Q: An aspartate sits on a strand of this target, an auxin-binding protein from Pseudomonadota, between a methionine and a run of glycines. A nanobody is modelled against that surface.

Target: MNSENMTVDVSPEQKSTWGNFVVRLDHGTDTLPLNKMHKCTIEIVDKEGNPVDGAMIMVDGGMPAHGHGLPTVPKVTKNLGSGKYLVEGIKFSMPGMWQLTFHIHVNDEKDVVIFNFKV

Starting nanobody: QVQLVESGGGLVQAGGTLKLSCAASGSISGIYEMAWYRQAPGKQRELVASIFQFGSTFYADSVKGRFTISKDNAENTLYLRMNSLKPEDTAVYYCKAEEILRRIVYSYWGQGTQVTVSS

Backbone model:
């Protein structure tokens, strides 16, 4: 498989890379806005399906094909309880494939989850 | 496999400036997180700063506003610019990289470079 594979996993539910978490992302809409600030929620559950509260989450994102980041600094702004977190400050500034990467820290464990978006 | 080599450490008076470099043996553009850690004698190794794949950064509270992490993907080099150095910044500084290849996380560490801040 090469970097030109046109089939990209855009599922709103992803297993973290080390397998510690399953994360679901919800924009609240079916259409992602182009070049407009918006927000989403993420829900984190552990291997047993229990909600993960108290996670420290750092957000990174950009366009892999272009090698640049988001024009904004998205971050978790609220812990909504029951494993849910509000992420604000997302802006996809141009059409194409974007990634959001969430670096998740819970106690002494860390993991990472990657979401892809067609904009 | 990525090899990391730190340089730029040395002896400096309090209030001074140093710039650390970490040269990577391969491309860093796809690496999800690069970071600087430090370890003072008799203490545990602690995170100083991280830079993520698309440029988002994180700083420990003890260094915010004084230290700047950056990277140069073309030169495969991570940097730490340290301003307003204090004696408590004295430590061995280590470069760390984490990459994900085919859903497996790999961690790489440098050998460390000594920073000594005299009063």
């Amino acid at each position: 498989m090469n970097s030109e594979n046109m089939t990209v996993d855009v599922s709103p539910e992803q297993k973290s890379t080390w397998g510690n978490f399953v994360v679901r992302l919800d924009h609240g809409t079916d259409t992602l806005p182009l070049n407009k600030m918006h927000k989403c929620t993420i829900e984190i559950v552990d291997k047993e399906g229990n909600p993960v509260d108290g996670a420290m989450i750092m957000v990174d994102g950009g366009m892999p094909a272009h090698g640049h980041g988001l024009p904004t600094v998205p971050k978790v702004t609220k812990n909504l309880g029951s494993g849910k977190y509000l992420v604000e400050g997302i802006k996809f500034s141009m059409p194409g494939m974007w990634q959001l990467t969430f670096h998740i820290h819970v106690n002494d464990e860390k993991d990472v989850v990657i979401f892809n978006f067609k904009v | 496999q990525v090899q990391l080599v730190e340089s730029g450490g040395g002896l400096v008076q309090a209030g001074g400036t140093l710039k650390l470099s970490c040269a990577a043996s391969g491309s860093i553009s796809g690496i999800y997180e690069m970071a600087w850690y430090r370890q003072a004698p008799g203490k545990q190794r602690e995170l100083v700063a991280s830079i993520f794949q698309f440029g988002s950064t994180f700083y420990a509270d003890s260094v915010k506003g004084r230290f700047t992490i950056s990277k140069d993907n073309a030169e495969n080099t991570l940097y730490l610019r340290m301003n307003s150095l204090k004696p408590e910044d004295t430590a061995v500084y280590y470069c760390k990289a984490e990459e994900i290849l085919r859903r497996i996380v790999y961690s790489y560490w440098g050998q460390g470079t000594q920073v000594t801040v005299s009063s």

How should I read the comparisons?

A: Every structure is computed, and every verdict on binding is a prediction drawn from the modelled interface. Each step mutates the reference, the best design so far. Numbering runs sequentially along each chain, without an antibody scheme. The aspartate is the target's D60, which faces the binder's CDR2 loop.

Q: The first step is F to M at position 52, where the CDR2 ring rests on the target's M58, D60 and H103. How does the variant stack up against the reference?

A: Far behind in predicted binding, with no reliable pose. Methionine is hydrophobic too, so the loss suggests that this spot needs the shape of a flat, rigid ring.

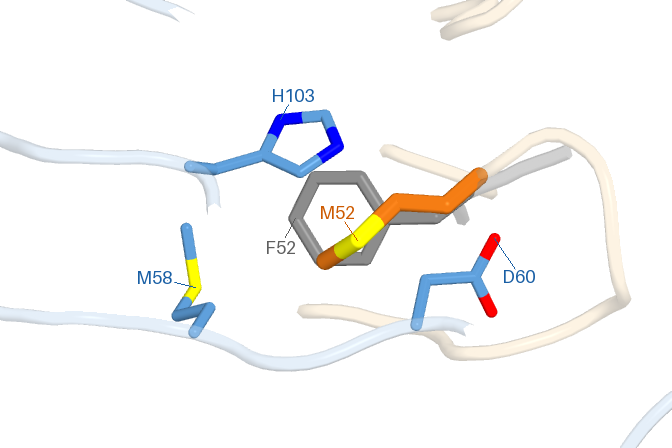
F to M at position 52 near target M58, D60 and H103, with the old side chain gray, the new one orange and target residues blue. Each close-up shows one of several predicted models, with close polar atoms joined by dashes; a bond that most other predictions lack is treated as absent in the text.

Q: Next is F to L at position 54. This CDR2 residue lies along the target from D60 to P64, touches G69, and hydrogen-bonds to D60 through its backbone. Does the variant retain, exceed or fall short of the reference's binding?

A: It is predicted to fall far short, and cannot be placed with confidence. Glycines leave the target's backbone exposed, and a broad ring probably covers it better than branched leucine does.

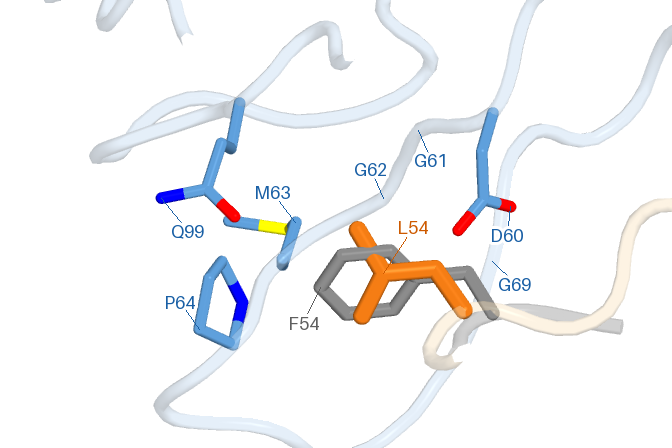
F to L at position 54, beside target D60 through P64.

Q: Take Q to H at position 53, F to L at 54 and R to D at 103. The backbone of Q53 bonds to target D60, F54 covers the glycines, and the binder's R103 grazes target K15 and T17. Is binding left intact?

A: No, predicted binding is severely impaired, and no dependable pose emerges. L54 is that damaging alone, so the other mutations cannot be judged.

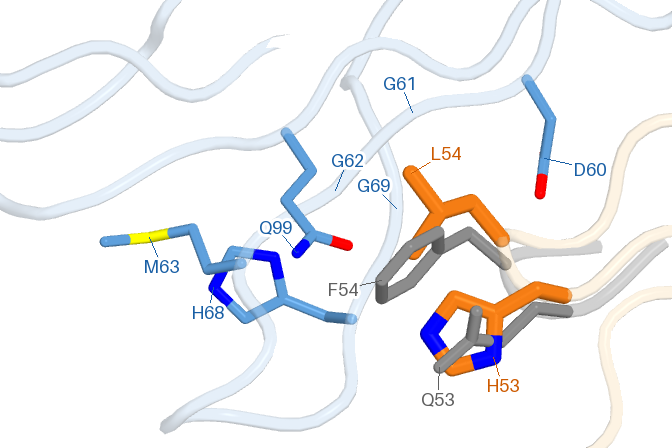
L54 and H53 laid onto the earlier pose, near target D60, G61 and G62.

Q: What about F to D at position 54, S to R at 56 and R to H at 103? Besides the ring and the lightly touching arginine, this replaces a serine that hydrogen-bonds to target V59 and D60. Where does it rank?

A: Behind the reference, in a different predicted pose. D54 and R56 make no lasting contact, while the binder's H103 lies against target V10, S11 and P12, bonding backbone to backbone with V10. Losing the CDR2 grip plausibly lets the binder wander.

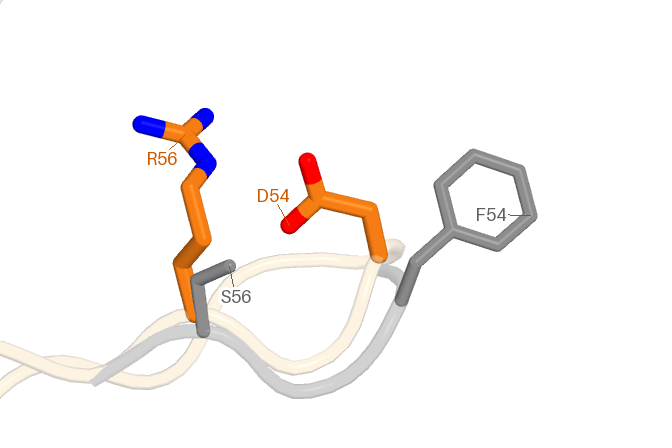
F to D at 54 and S to R at 56, with the old binder laid onto the new pose and no target residue near enough to draw.

Q: Now F to L at position 52, against target M58, D60 and H103, with I to V at 100, a CDR3 residue touching target T17. Is binding retained, exceeded or reduced?

A: Greatly reduced in the prediction, with no trustworthy pose. The earlier methionine result makes the missing ring the likelier cause.

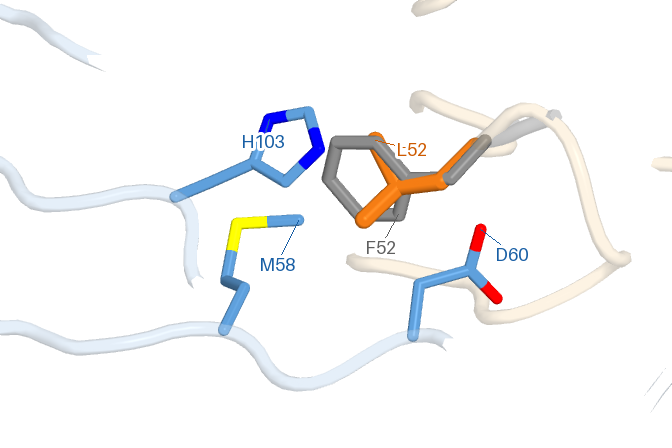
F to L at position 52, near target M58, D60 and H103.

Q: Consider Q to G at position 53, F to S at 54 and S to A at 107. Q53 and F54 both bond to target D60, while S107 has no steady partner. Does binding survive?

A: No, it is predicted to suffer badly, and the pose is uncertain. Serine can cover little of the glycine patch, and G53 may loosen the loop, though their effects are not separated.

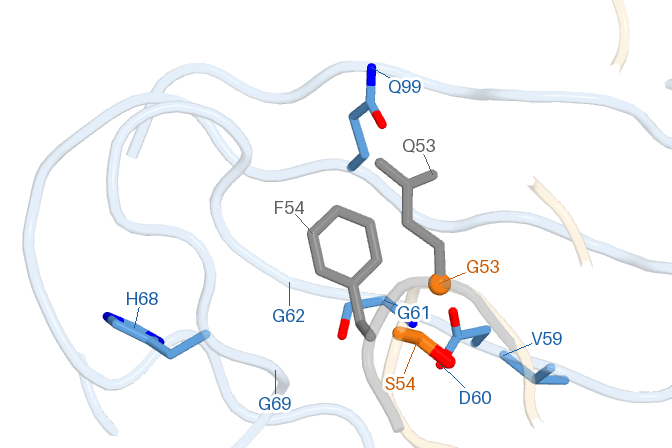
S54 and G53 laid onto the earlier pose, near target V59 through G62.

Q: How does Y to Q at position 32, with F to G at 54, compare? Y32 in CDR1 leans on target H103, and F54 on the glycine patch.

A: Far behind in the model, without a settled pose. Removing the whole side chain at 54 could account for that, leaving the effect of Q32 unknown.

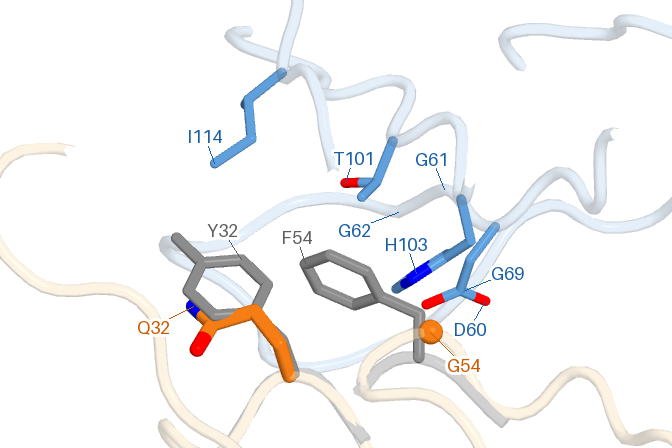
G54 and Q32 laid onto the earlier pose, near target D60, G61 and H103.

Q: Then F to Y at position 54, on that same patch, with I to V at 100, beside target T17. Does this retain, exceed or fall short?

A: It retains about the same predicted binding, so the reference stays. Y54 keeps the ring's contacts and adds a hydrogen bond to target Q99, and V100 still reaches T17. Both conservative changes seem tolerated.

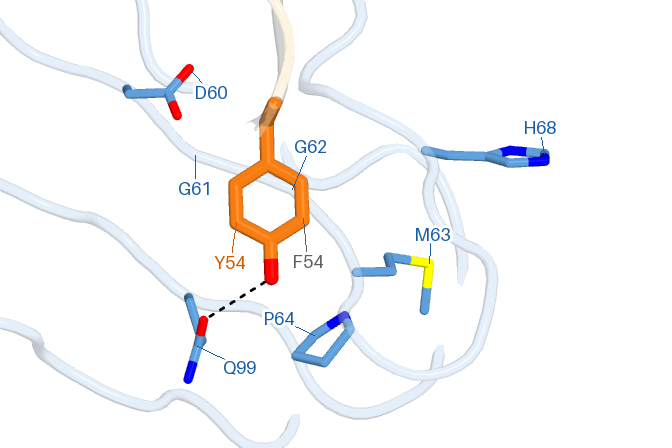
F to Y at position 54, near target D60, P64 and Q99.

Q: Combine Y to Q at position 32, F to Y at 54 and S to D at 107. The old rings touch target H103 and the glycine patch respectively, and S107 has no regular contact. Is binding intact?

A: Yes, and predicted to improve, so all three mutations enter the reference. Y54 bonds to target Q99, Q32 only brushes H103, and D107 stays free. The binder's I100 also gains target V112. No single mutation can take the credit.

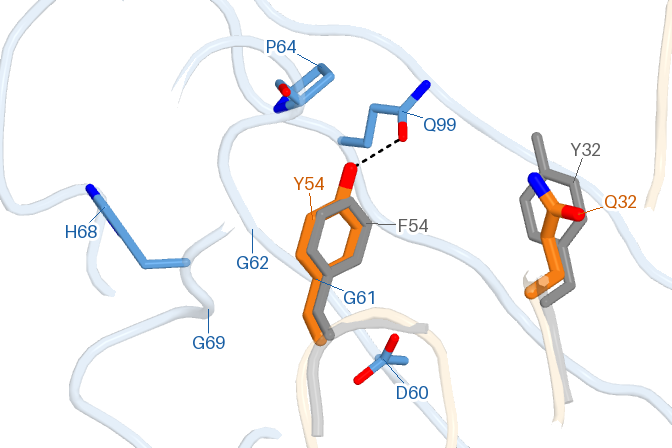
F to Y at 54 and Y to Q at 32, with target D60, G61 and Q99.

Q: How does V to Q at position 105 stack up? The CDR3 valine sits against target W18.

A: Ahead in predicted binding, and it is carried forward. Q105 still lies on W18 and now hydrogen-bonds to both T17 and W18, while the binder's R103 gains a bond to the backbone of target K15. The amide apparently satisfies polar groups that valine cannot.

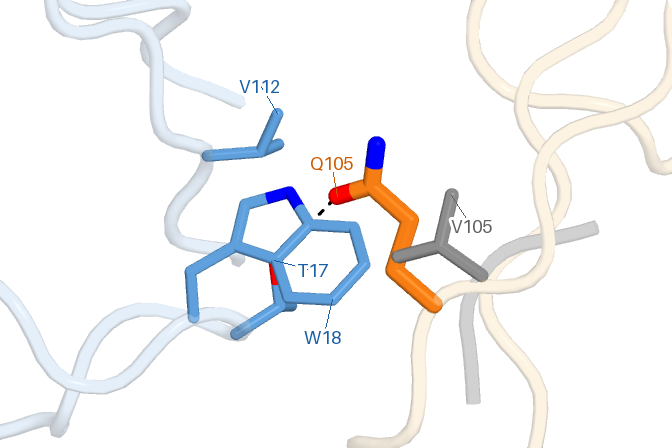
V to Q at position 105, near target T17, W18 and V112.

Q: Next come F to V at position 52, F to Y at 58 and R to D at 103. F52 touches target M58, D60 and H103, F58 touches M56 and M58, and R103 now bonds to Q14 and K15. Does binding hold, rise or fall?

A: It falls in the prediction. V52 and Y58 keep the same partners, but D103 only skims target T17. The binder's Y54 loses G62, M63 and Q99 while picking up H68. A smaller residue at 52 may shift CDR2, though the lost arginine bonds could also matter.

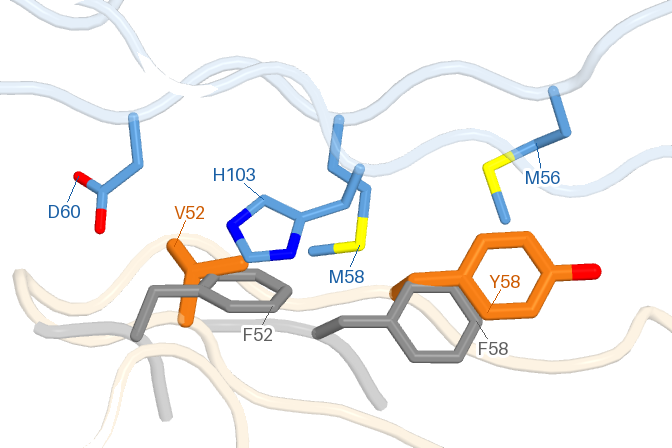
F to V at 52 and F to Y at 58, near target M56, M58, D60 and H103.

Q: Take E to Y at position 33, F to M at 58 and Q to W at 105. E33 forms a salt bridge with target K110, F58 covers M56 and M58, and Q105 bonds to T17 and W18. Is binding preserved?

A: No, the predicted loss is large. Y33 has no stable partner, and the binder's methionine touches only target M58. W105 spreads over W18, K110, D111 and V112 without the hydrogen bonds. The added bulk seems not to repay the combined losses.

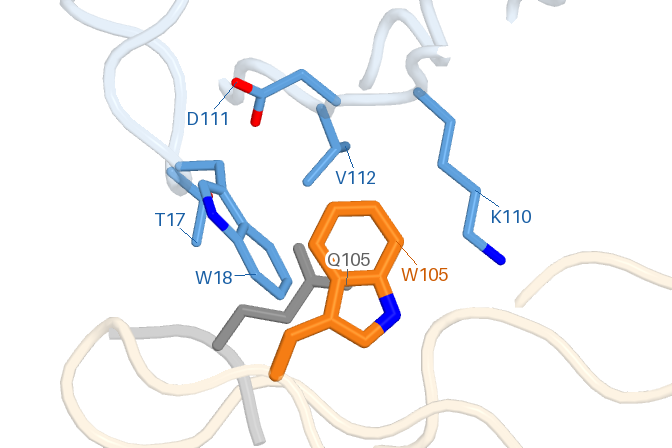
Q to W at position 105, near target W18, K110, D111 and V112.

Q: Where does Q to E at position 105 stand, given the glutamine's bonds to target T17 and W18?

A: Behind the reference in the model. E105 keeps its bond and packing with W18 but loses the bond to T17. Glutamate has a similar shape, so the likely cause is its charge or its inability to donate a hydrogen bond.

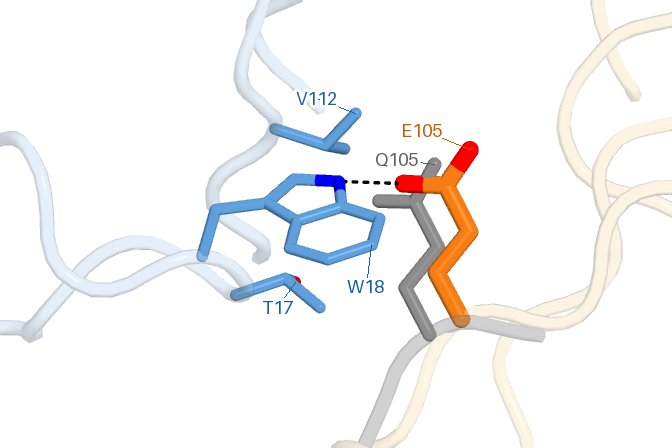
Q to E at position 105, near target T17 and W18.

Q: Now Y to E at position 54 and F to R at 58, the rings on the target's glycine patch and methionines. Is binding retained, exceeded or reduced?

A: Sharply reduced in the prediction, with no credible pose. Both mutations put charge where an aromatic face lay, and E54 may also be repelled by target D60.

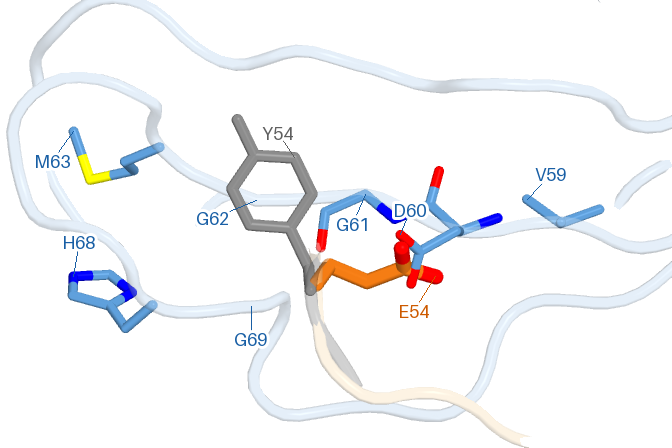
Y to E at position 54 laid onto the earlier pose, near target V59 through M63.

Q: Does Y to F at position 54, removing the hydroxyl that bonds to target Q99, leave binding intact?

A: Yes, predicted binding is essentially untouched, and the reference keeps Y54. F54 covers the same patch plus H68, while the binder's R103 trades its K15 bond for a salt bridge with target D9. The ring appears to matter much more than the hydroxyl.

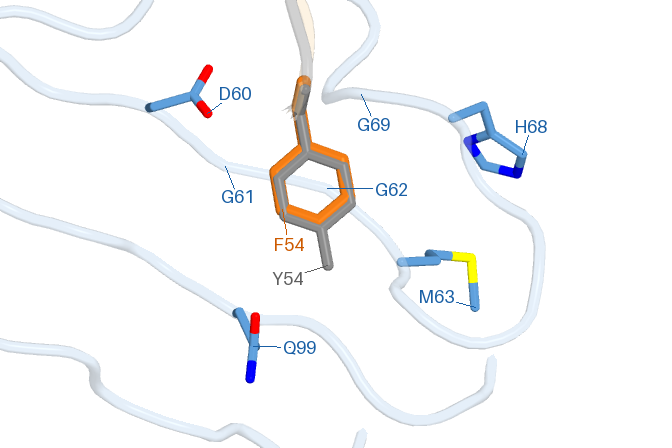
Y to F at position 54, near target D60, H68 and Q99.

Q: How does E to S at position 98 compare? This CDR3 glutamate forms a salt bridge with target K110.

A: Roughly level in the prediction, and it is not adopted. S98 makes no steady contact, but the binder's Y37 gains a hydrogen bond to K110. That bond and the remaining E33 salt bridge may compensate.

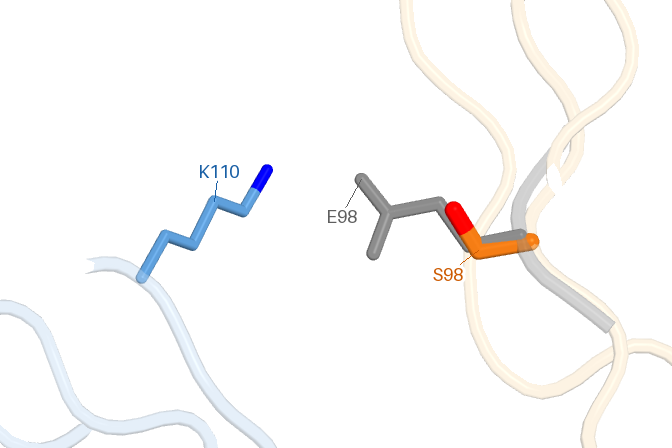
E to S at position 98, near target K110.

Q: Pair F to L at position 52, on target M58, D60 and H103, with Q to S at 105, bonded to T17 and W18. Does this retain, exceed or fall short?

A: It falls far short in predicted binding. L52 loses M58, and S105 touches W18 without the hydrogen bonds. Both smaller side chains seem to lack reach, and either could contribute.

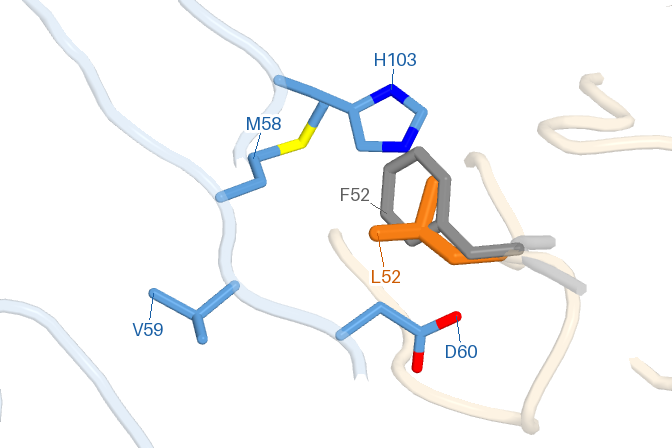
F to L at position 52, near target M58, V59, D60 and H103.

Q: What about S to A at position 29 and Q to L at 53? S29 has no lasting contact, and Q53 bonds to target D60 through its backbone. Is binding intact?

A: Yes, and predicted to improve, making this the reference. A29 stays free and L53 keeps the backbone bond. The binder's Q32 gains a hydrogen bond to target T101, while S56 loses its bond to V59 and R103 its bond to K15. These contacts do not clearly explain the gain.

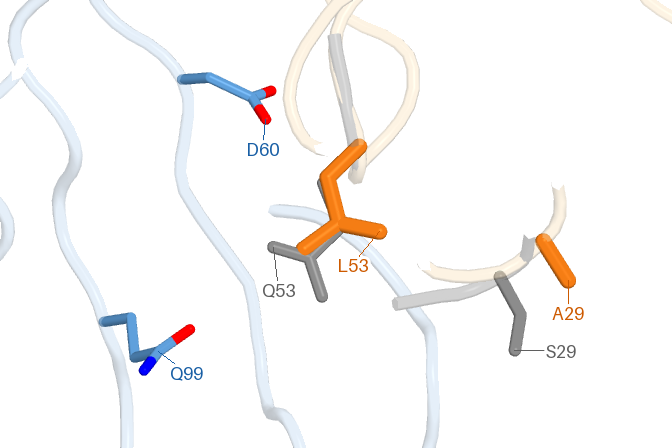
Q to L at 53 and S to A at 29, with target D60 and Q99.

Q: How does Q to I at position 105, replacing the amide bonded to target T17 and W18, stack up?

A: Behind in predicted binding. I105 touches both residues but cannot hydrogen-bond through its side chain, and the binder's Q32 and E33 lose bonds to target T101 and H103. As with valine, hydrophobic contact alone seems to serve less well here.

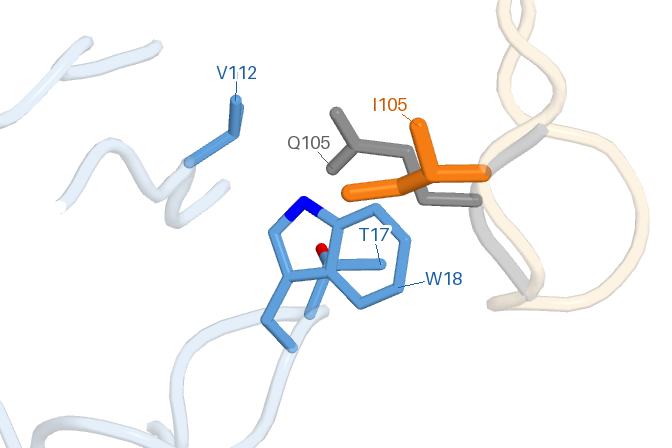
Q to I at position 105, near target T17, W18 and V112.

Q: Which design comes out best overall?

A: The one carrying A29, Q32, L53, Y54, Q105 and D107. It is predicted to bind far better than the start, with a confidently modelled interface.

Final nanobody: QVQLVESGGGLVQAGGTLKLSCAASGSIAGIQEMAWYRQAPGKQRELVASIFLYGSTFYADSVKGRFTISKDNAENTLYLRMNSLKPEDTAVYYCKAEEILRRIQYDYWGQGTQVTVSS

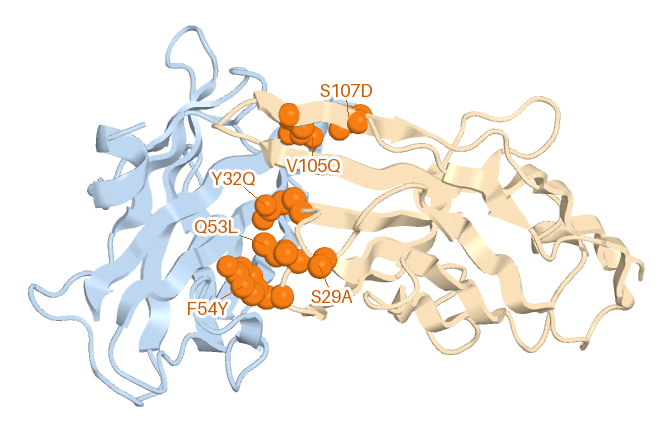
The final complex, with the target pale blue, the binder pale orange and the side chains that differ from the start as orange spheres.

Q: What does this target want from a binder?

A: The predictions favor aromatic rings in CDR2: F52 against target M58, D60 and H103, and F or Y at 54 over the glycine patch. Binder positions 53, 54 and 56 hold D60 through backbone hydrogen bonds, helped by the S56 hydroxyl. In CDR3, the preference at 105 is glutamine, a neutral amide that bonds to target T17 and W18.

The binder's F58 on the methionines and E33 opposite K110 are sensible to keep, though neither is changed in isolation. Position 98 tolerates serine, and 100 appears to accept valine. The predictions argue against non-aromatic residues at 52 or 54, and against trading the amide at 105 for an acid or a purely hydrophobic side chain.